Engineer: What surface does this nanobody cover on the target, an HNH nuclease domain-containing protein?

Analyst: A patch of helices, short strands and loops, including the C-terminal tail. Every structure here, and every gain or loss in binding, is a computational estimate rather than a measurement.

Engineer: The target sequence is MASTEEDVAYFKRLFRYEGGTLIRKVTTSSRALAGDSVGCENNAGYLQVSVKSKPLYVHRIIWEMHNGPIPEGMEIDHINQVRTDNRIENLRLVSHQGNLKKPIDEQWQY

The starting nanobody is QVQLVESGGGLVQAGGSLRLSCTASGYTDGINYMAWYRQAPGKERELVAAILSGGDAAYADSVKGRFTISRDNTKNTVSLQMDSLKPEDTAVYYCNANIIRRALRRSENFWGQGTQVTVSS

Modelled complex:
């Protein structure tokens, strides 16, 4: 489900970005305290966090906090293929088609 | 080192059109996408449109159907055609190039200086 501008504004109220991690800015429950780092690894190796009772990917939240909502039809990919390395410089916007086959170094002709 | 030069901003009446251009120069190997962002007063910078190296384009919901991003590889130039402009589109528009540095296994972002777009009612 695509984020709205309002969703991204809410993320920025909940979290701050620090070197590839999200840190909680506000306490929302006894298990979600201000100052805590964010995310639990799922079975596929991605970090997830529950926001408004929905599991969201930490790397997607990080990208959206820097860039605004992810456009429809696009995905956020890890450049070094390490699914827990969520530094903004390790994240890239890709289309579903482009994500399947393109080597990183062949993306732009000059 | 990558340099981005924008042009095309200005003042326009609501319902009007503008075309922004951005030319990239320098070490442009590894471009993942080029994009337009905008920043309105009191707001944070947001993605408006991106064109990926494979040619696919993406748009923020607020501009879909009104804005078109395109690329001219002969001149290493991306353009944003902005039609049906609204006062809400008023912002400084920034060109962005996101470049993958494979040896460093990370991306870098390069930014233009920005061009003002003002839409009067």
């Amino acid at each position: 489900m695509a984020s709205t501008e309002e969703d991204v504004a809410y993320f920025k109220r909940l979290f701050r970005y620090e070197g590839g991690t999200l840190i909680r800015k506000v306490t929302t429950s006894s298990r979600a305290l201000a100052g805590d780092s964010v995310g639990c690894e799922n079975n596929a190796g991605y970090l997830q966090v529950s926001v408004k009772s929905k599991p969201l990917y930490v790397h997607r939240i990080i990208w959206e906090m820097h860039n605004g909502p992810i456009p429809e039809g696009m995905e956020i990919d890890h450049i070094n293929q390490v699914r827990t390395d969520n530094r903004i410089e390790n994240l890239r916007l890709v289309s579903h088609q482009g994500n399947l086959k393109k080597p990183i170094d062949e993306q732009w002709q000059y | 080192q990558v340099q981005l030069v924008e042009s095309g901003g200005g003042l326009v009446q609501a319902g009007g059109s503008l075309r922004l251009s951005c030319t990239a120069s320098g070490y442009t190997d590894g471009i993942n996408y080029m994009a337009w962002y905008r920043q309105a007063p009191g707001k944070e910078r947001e993605l408006v449109a991106a064109i990926l190296s494979g040619g696919d384009a993406a748009y923020a919901d607020s501009v879909k159907g009104r804005f078109t991003i395109s690329r001219d590889n002969t001149k290493n130039t991306v353009s944003l055609q902005m039609d049906s402009l609204k006062p809400e589109d008023t912002a400084v528009y920034y060109c962005n190039a996101n470049i993958i540095r494979r040896a460093l296994r990370r991306s870098e972002n390069f930014w233009g200086q920005g061009t003002q777009v003002t839409v009067s009612s």

Numbering runs sequentially along each chain, with no antibody scheme. Each step makes substitutions in the parent sequence, the best binder so far.

First comes A103R+R106L in CDR3. The starting design has no reliable pose, so neither old residue has known contacts. Is binding up, down or flat?

Analyst: Up, in the prediction, and this becomes the parent sequence. L106 rests against target E89 and N90, while R103 finds no lasting partner. That suggests leucine helps, though neither substitution is isolated.

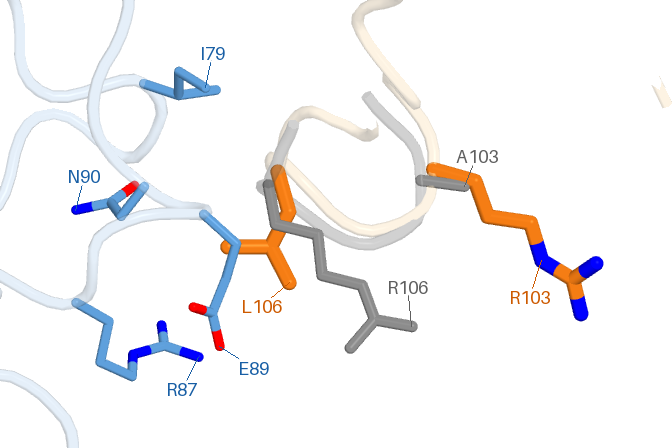
R106L and A103R near target I79, R87, E89 and N90, with old side chains gray, new ones orange and target residues blue. Throughout, dashed lines are the polar contacts of just the one model drawn; a bond that most other predictions lack is treated as absent in the text.

Engineer: Next is D29V+L106F. CDR1's D29 grazes target Q107, and L106 has those contacts with E89 and N90. Tighter or looser?

Analyst: Far looser, as modelled, with no dependable pose. Phenylalanine may be too bulky there, but valine could also be responsible.

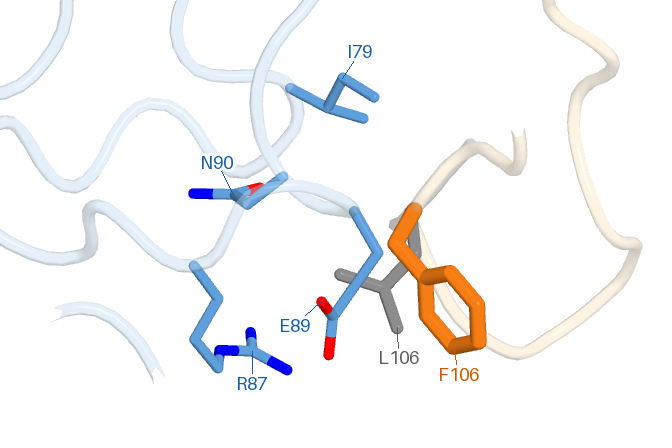
L106F near target I79, R87, E89 and N90.

Engineer: L52 in CDR2 lies against target M74, V94 and S95. Characterise the effect of L52T.

Analyst: Unfavourable: predicted binding suffers and the pose becomes uncertain. Threonine is shorter and more polar, so it probably cannot cover this largely hydrophobic patch.

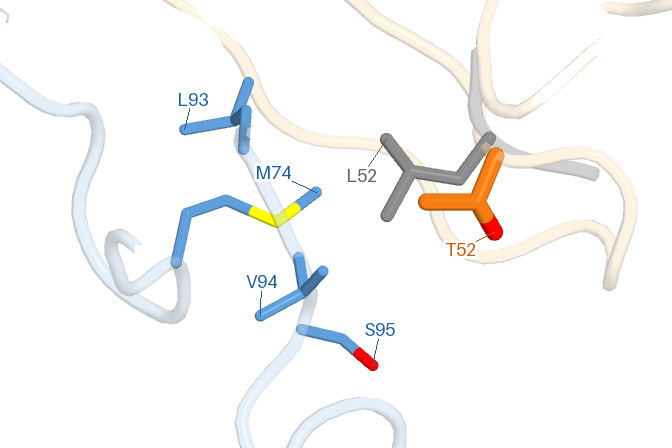
L52T near target M74, L93, V94 and S95.

Engineer: What would you expect from R102I+S107T? In CDR3, R102 touches target D105, and S107 hydrogen-bonds twice to target E89's backbone, once through its own backbone.

Analyst: Expect much weaker binding, with no settled pose. Isoleucine removes a positive charge beside an aspartate, and threonine's extra methyl may disturb those bonds. Either could matter.

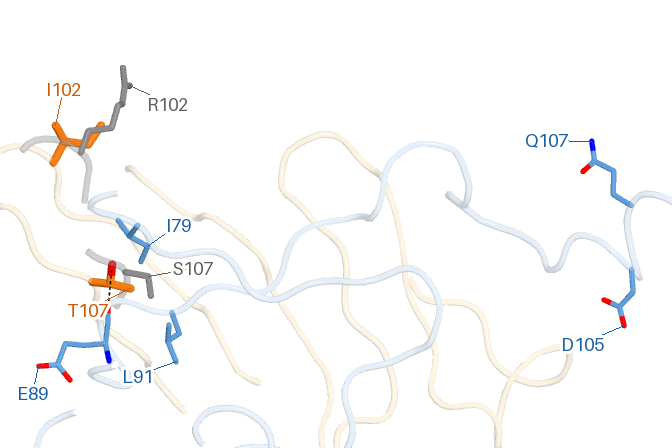
S107T and R102I near target I79, E89, L91, D105 and Q107.

Engineer: In CDR2, D56 touches and hydrogen-bonds to target S95, and A58 sits against target P71 and M74. Up, down or flat after D56E+A58G?

Analyst: Predicted up, and both are carried forward. E56 still touches S95 without the bond, G58 only brushes its partners, and binder E44 leaves target K12. These thinner contacts don't explain the gain.

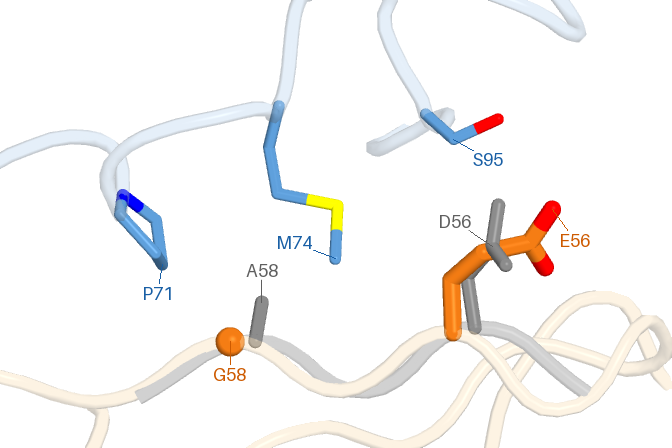
D56E and A58G near target P71, M74 and S95.

Engineer: Y33 in CDR1 rests on target L93, and L52 on its M74 patch. Does Y33I+L52K bind more tightly or loosely?

Analyst: Much more loosely, by prediction, and no clear pose emerges. Lysine plausibly brings an unwelcome charge to a greasy surface, while isoleucine lacks tyrosine's broad ring.

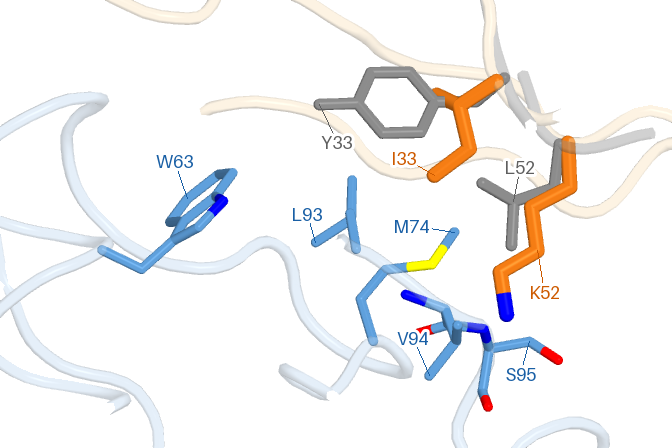
L52K and Y33I, overlaid on the parent's pose, near target W63, M74, L93, V94 and S95.

Engineer: Characterise G30M+A57Y. CDR1's G30 skims target W108, and CDR2's A57 skims target M74.

Analyst: Unfavourable in the model, although M30 now lies against W108 and Q109. Y57 still hardly reaches M74. The contacts leave the loss unexplained; perhaps the loop needs glycine's flexibility.

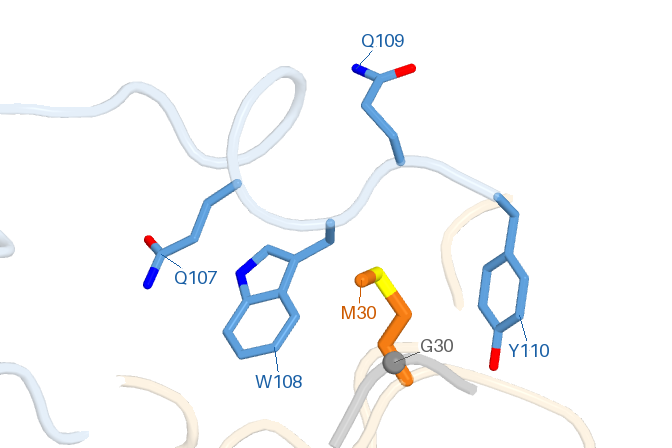
G30M near target Q107, W108, Q109 and Y110.

Engineer: G58 lightly touches target P71 and M74. What would you expect from G58S?

Analyst: Expect weaker binding. Serine presses closer to both, but binder L47 loses its backbone hydrogen bond to target N67. A side chain here may nudge the framework out of position.

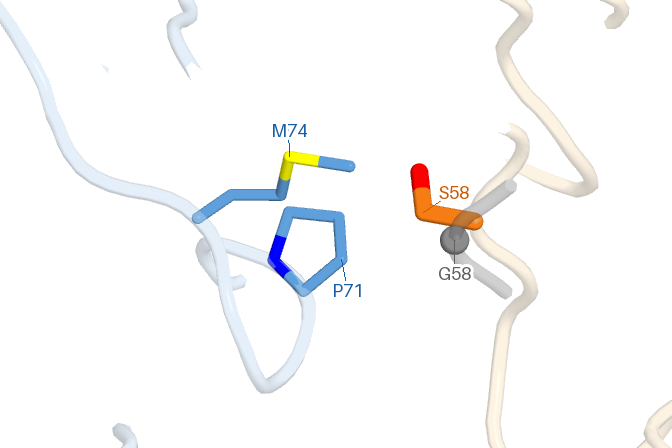
G58S near target P71 and M74.

Engineer: G58Y+L106R replaces that same glycine and the leucine against target E89 and N90. Up, down or flat?

Analyst: Sharply down in the prediction, without a trustworthy pose. Tyrosine may crowd position 58, and restoring the starting arginine may undo useful packing.

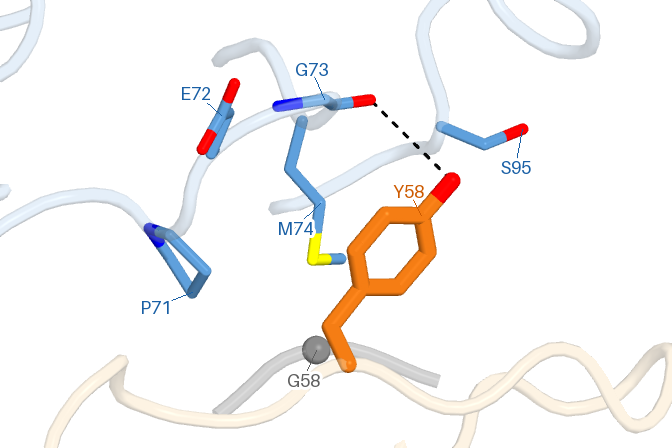
G58Y near target P71, E72, G73, M74 and S95.

Engineer: With Y59F+L106Y, CDR2's Y59 starts out grazing target P71, and L106 sits as before. Tighter or looser?

Analyst: Looser, as computed. F59 skims target P71 and E72, Y106 only brushes I79 and E89, and binder S53 loses target W108. A ring seems to fit position 106 less well than leucine, though F59 may contribute.

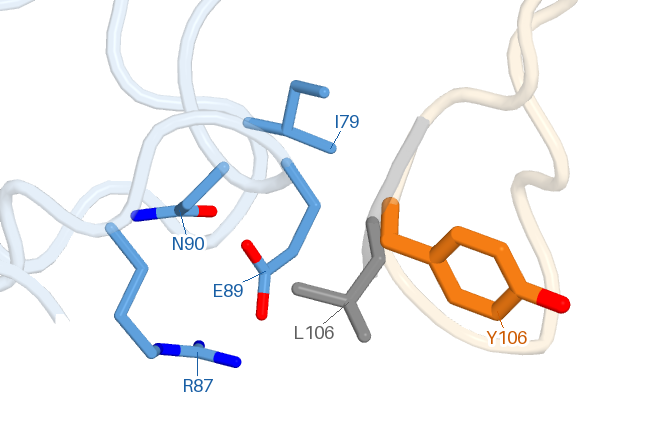
L106Y near target I79, R87, E89 and N90.

Engineer: N32 in CDR1 makes faint contact with target R92, L93 and W108. Characterise N32H.

Analyst: Favourable: predicted binding improves, and histidine stays. It lies against R92 and hydrogen-bonds to L93's backbone. Binder I31 also gains a backbone bond to W108, while binder V78 and N76 meet target W108 and Y110, respectively. Histidine seems to seat CDR1 so the target's tail can settle against the nanobody.

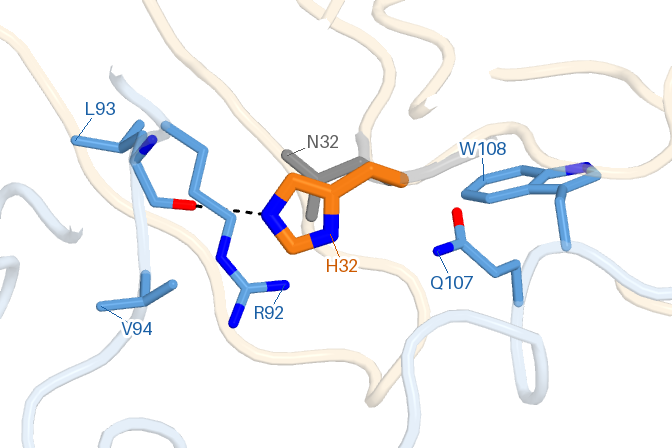
N32H near target R92, L93, V94, Q107 and W108.

Engineer: A57 just reaches target M74, and CDR3's R105 rests on target N80. What would you expect from A57K+R105Q?

Analyst: Expect stronger binding; both join the parent sequence. K57 and Q105 keep the same contacts, so the cause is unclear. One positive charge is added and another removed, and neither change can be credited alone.

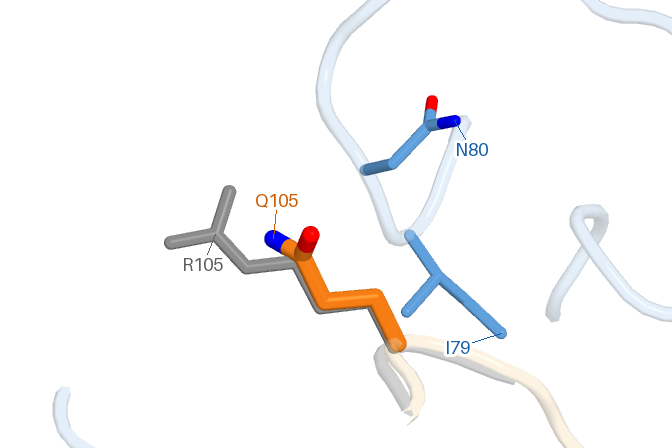
R105Q near target I79 and N80.

Engineer: E56 now forms a salt bridge with target K102 besides touching S95, and L52 covers target M74, V94 and S95. Up, down or flat after L52T+E56Y?

Analyst: Predicted far down, with the pose unresolved. Threonine already hurt alone, and tyrosine cannot make the salt bridge, which probably compounds the loss.

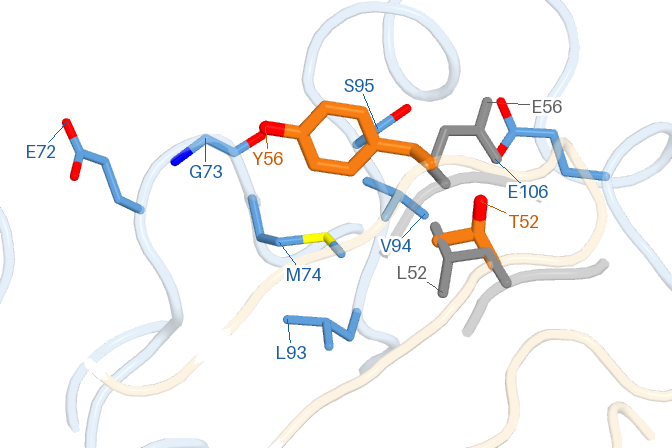
E56Y and L52T near target E72, G73, M74, L93, V94, S95 and E106.

Engineer: H32N+G58S changes the histidine against target R92 and L93, and the glycine beside target P71 and M74. Tighter or looser?

Analyst: Far looser in the model, with no firm pose. Each incoming residue fared less well in an earlier single comparison, so both likely contribute.

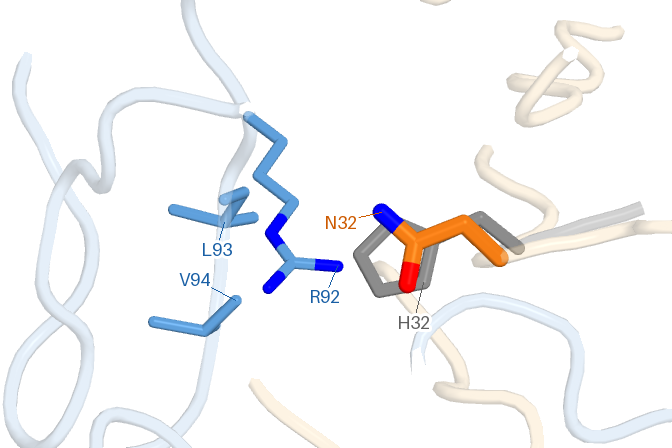
H32N near target R92, L93 and V94.

Engineer: Characterise D29G+L52M. D29 now has no persistent partner, while L52 keeps target M74, V94 and S95.

Analyst: Strongly unfavourable, by prediction. M52 retains M74 and V94 but loses S95, and G29 has no stable contact. Leucine's branched shape may matter beyond its hydrophobicity, or glycine may loosen CDR1.

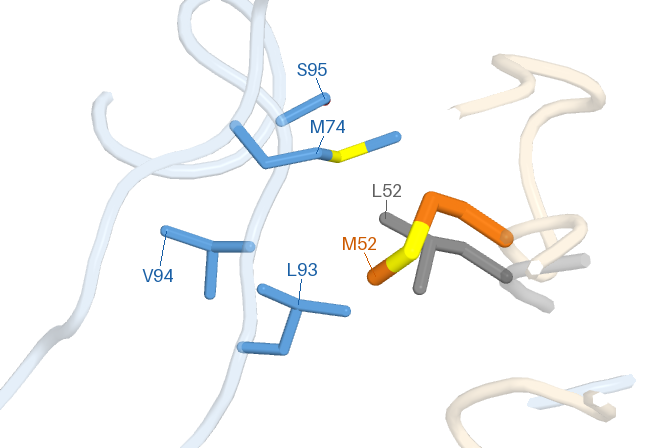
L52M near target M74, L93, V94 and S95.

Engineer: What would you expect from Y33D+L52A, replacing the tyrosine on target L93 and that same leucine?

Analyst: Expect far weaker binding and no convincing pose. Both substitutions strip nonpolar surface from neighbouring contacts, and aspartate would put a charge beside L93.

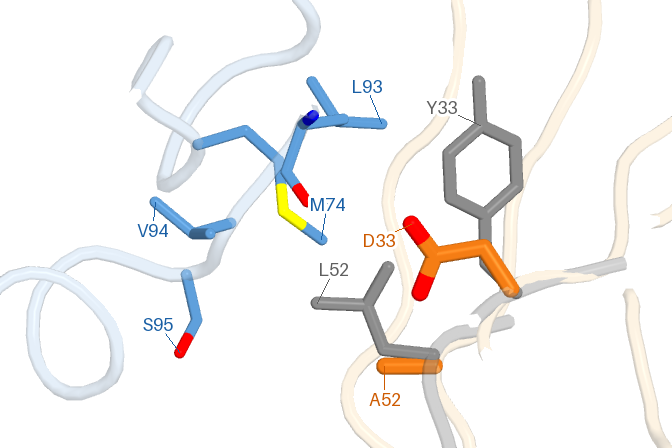
L52A and Y33D, overlaid on the parent's pose, near target M74, L93, V94 and S95.

Engineer: CDR1's M34 lies against target W108, and Q105 against target N80. Up, down or flat after M34W+Q105I?

Analyst: Steeply down, as computed. I105 keeps N80 and binder L47 gains target W63, but W34 holds no target contact, and binder I31, R71 and V78 all stop packing against W108. The bulky new ring probably disrupts the space that receives the target's tryptophan.

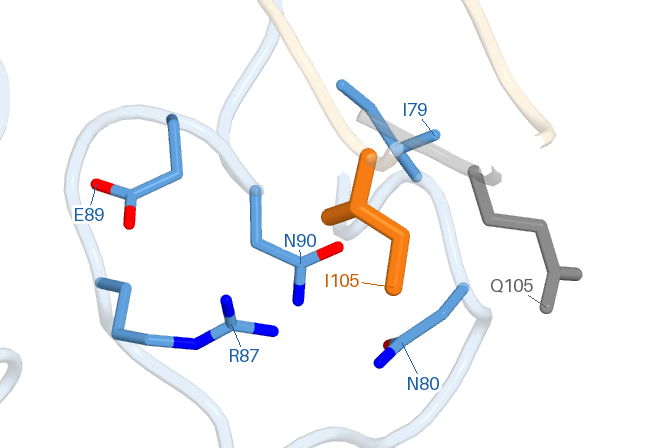
Q105I near target I79, N80, R87, E89 and N90.

Engineer: L52V+Y59G shortens the leucine on target M74, V94 and S95, and removes the ring grazing target P71. Tighter or looser?

Analyst: Much looser, the model suggests, with no reliable pose. Valine may fall short of the patch, and glycine could destabilise the strand.

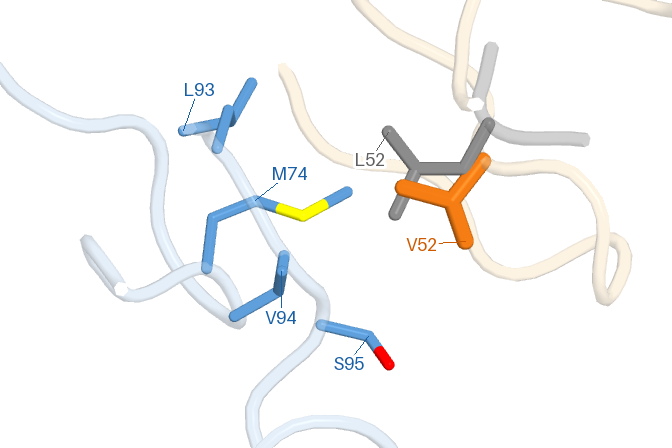
L52V near target M74, L93, V94 and S95.

Engineer: CDR1's T28 brushes target Y110, and CDR3's I100 sits against target I79 and R92. Characterise T28Y+I100F.

Analyst: Strongly unfavourable for predicted binding. Y28 reaches target W108, but F100 loses R92 and scarcely touches I79. Binder H32 trades its bond to L93's backbone for one to R92, Q105 leaves target N80, and L106 regains target N90. The larger rings appear to shift the interface.

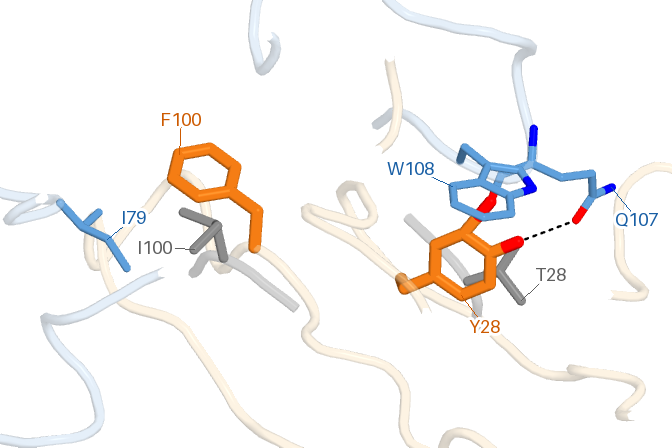
T28Y and I100F near target I79, Q107 and W108, with the parent overlaid on the new pose.

Engineer: Which design is best overall?

Analyst: The one carrying N32H+D56E+A57K+A58G+A103R+R105Q+R106L. It is predicted to bind far better than the start, with moderate confidence in the interface. Its sequence is QVQLVESGGGLVQAGGSLRLSCTASGYTDGIHYMAWYRQAPGKERELVAAILSGGEKGYADSVKGRFTISRDNTKNTVSLQMDSLKPEDTAVYYCNANIIRRRLQLSENFWGQGTQVTVSS

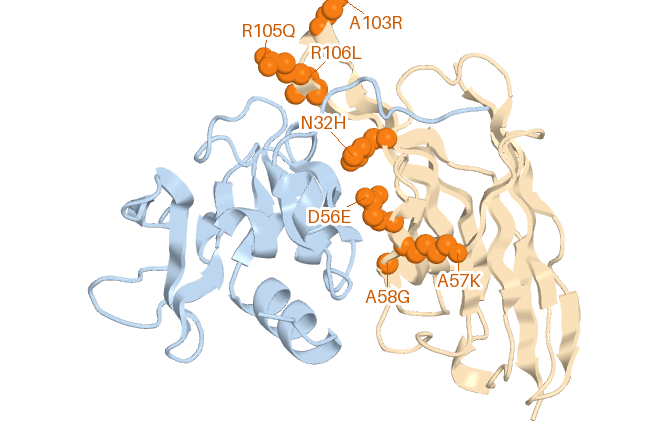
The final complex, with the target pale blue, the binder pale orange and side chains differing from the start as orange spheres.

Engineer: What does this target want from a binder?

Analyst: The predictions favour room for target W108 among binder I31, M34, I51, S53, R71 and V78. They favour histidine at binder position 32, bonding to target L93's backbone, with tyrosine beside it at 33. Position 52 suits leucine against target M74, V94 and S95, and position 58 suits glycine. In CDR3, they favour the aliphatic I100 and L106, and a small S107 bonding to target E89's backbone.

Around these, binder Y37 and L47 hydrogen-bond to target N67, and salt bridges join binder E44, E56 and K64 to target K12, K102 and E72, respectively, though none is tested in isolation.

The predictions argue against replacing L52, adding a side chain at 58, or putting large rings at 34, 100 or 106, although the evidence on rings comes from paired substitutions. An extra contact is no guarantee of better predicted binding, especially when it costs a backbone hydrogen bond elsewhere.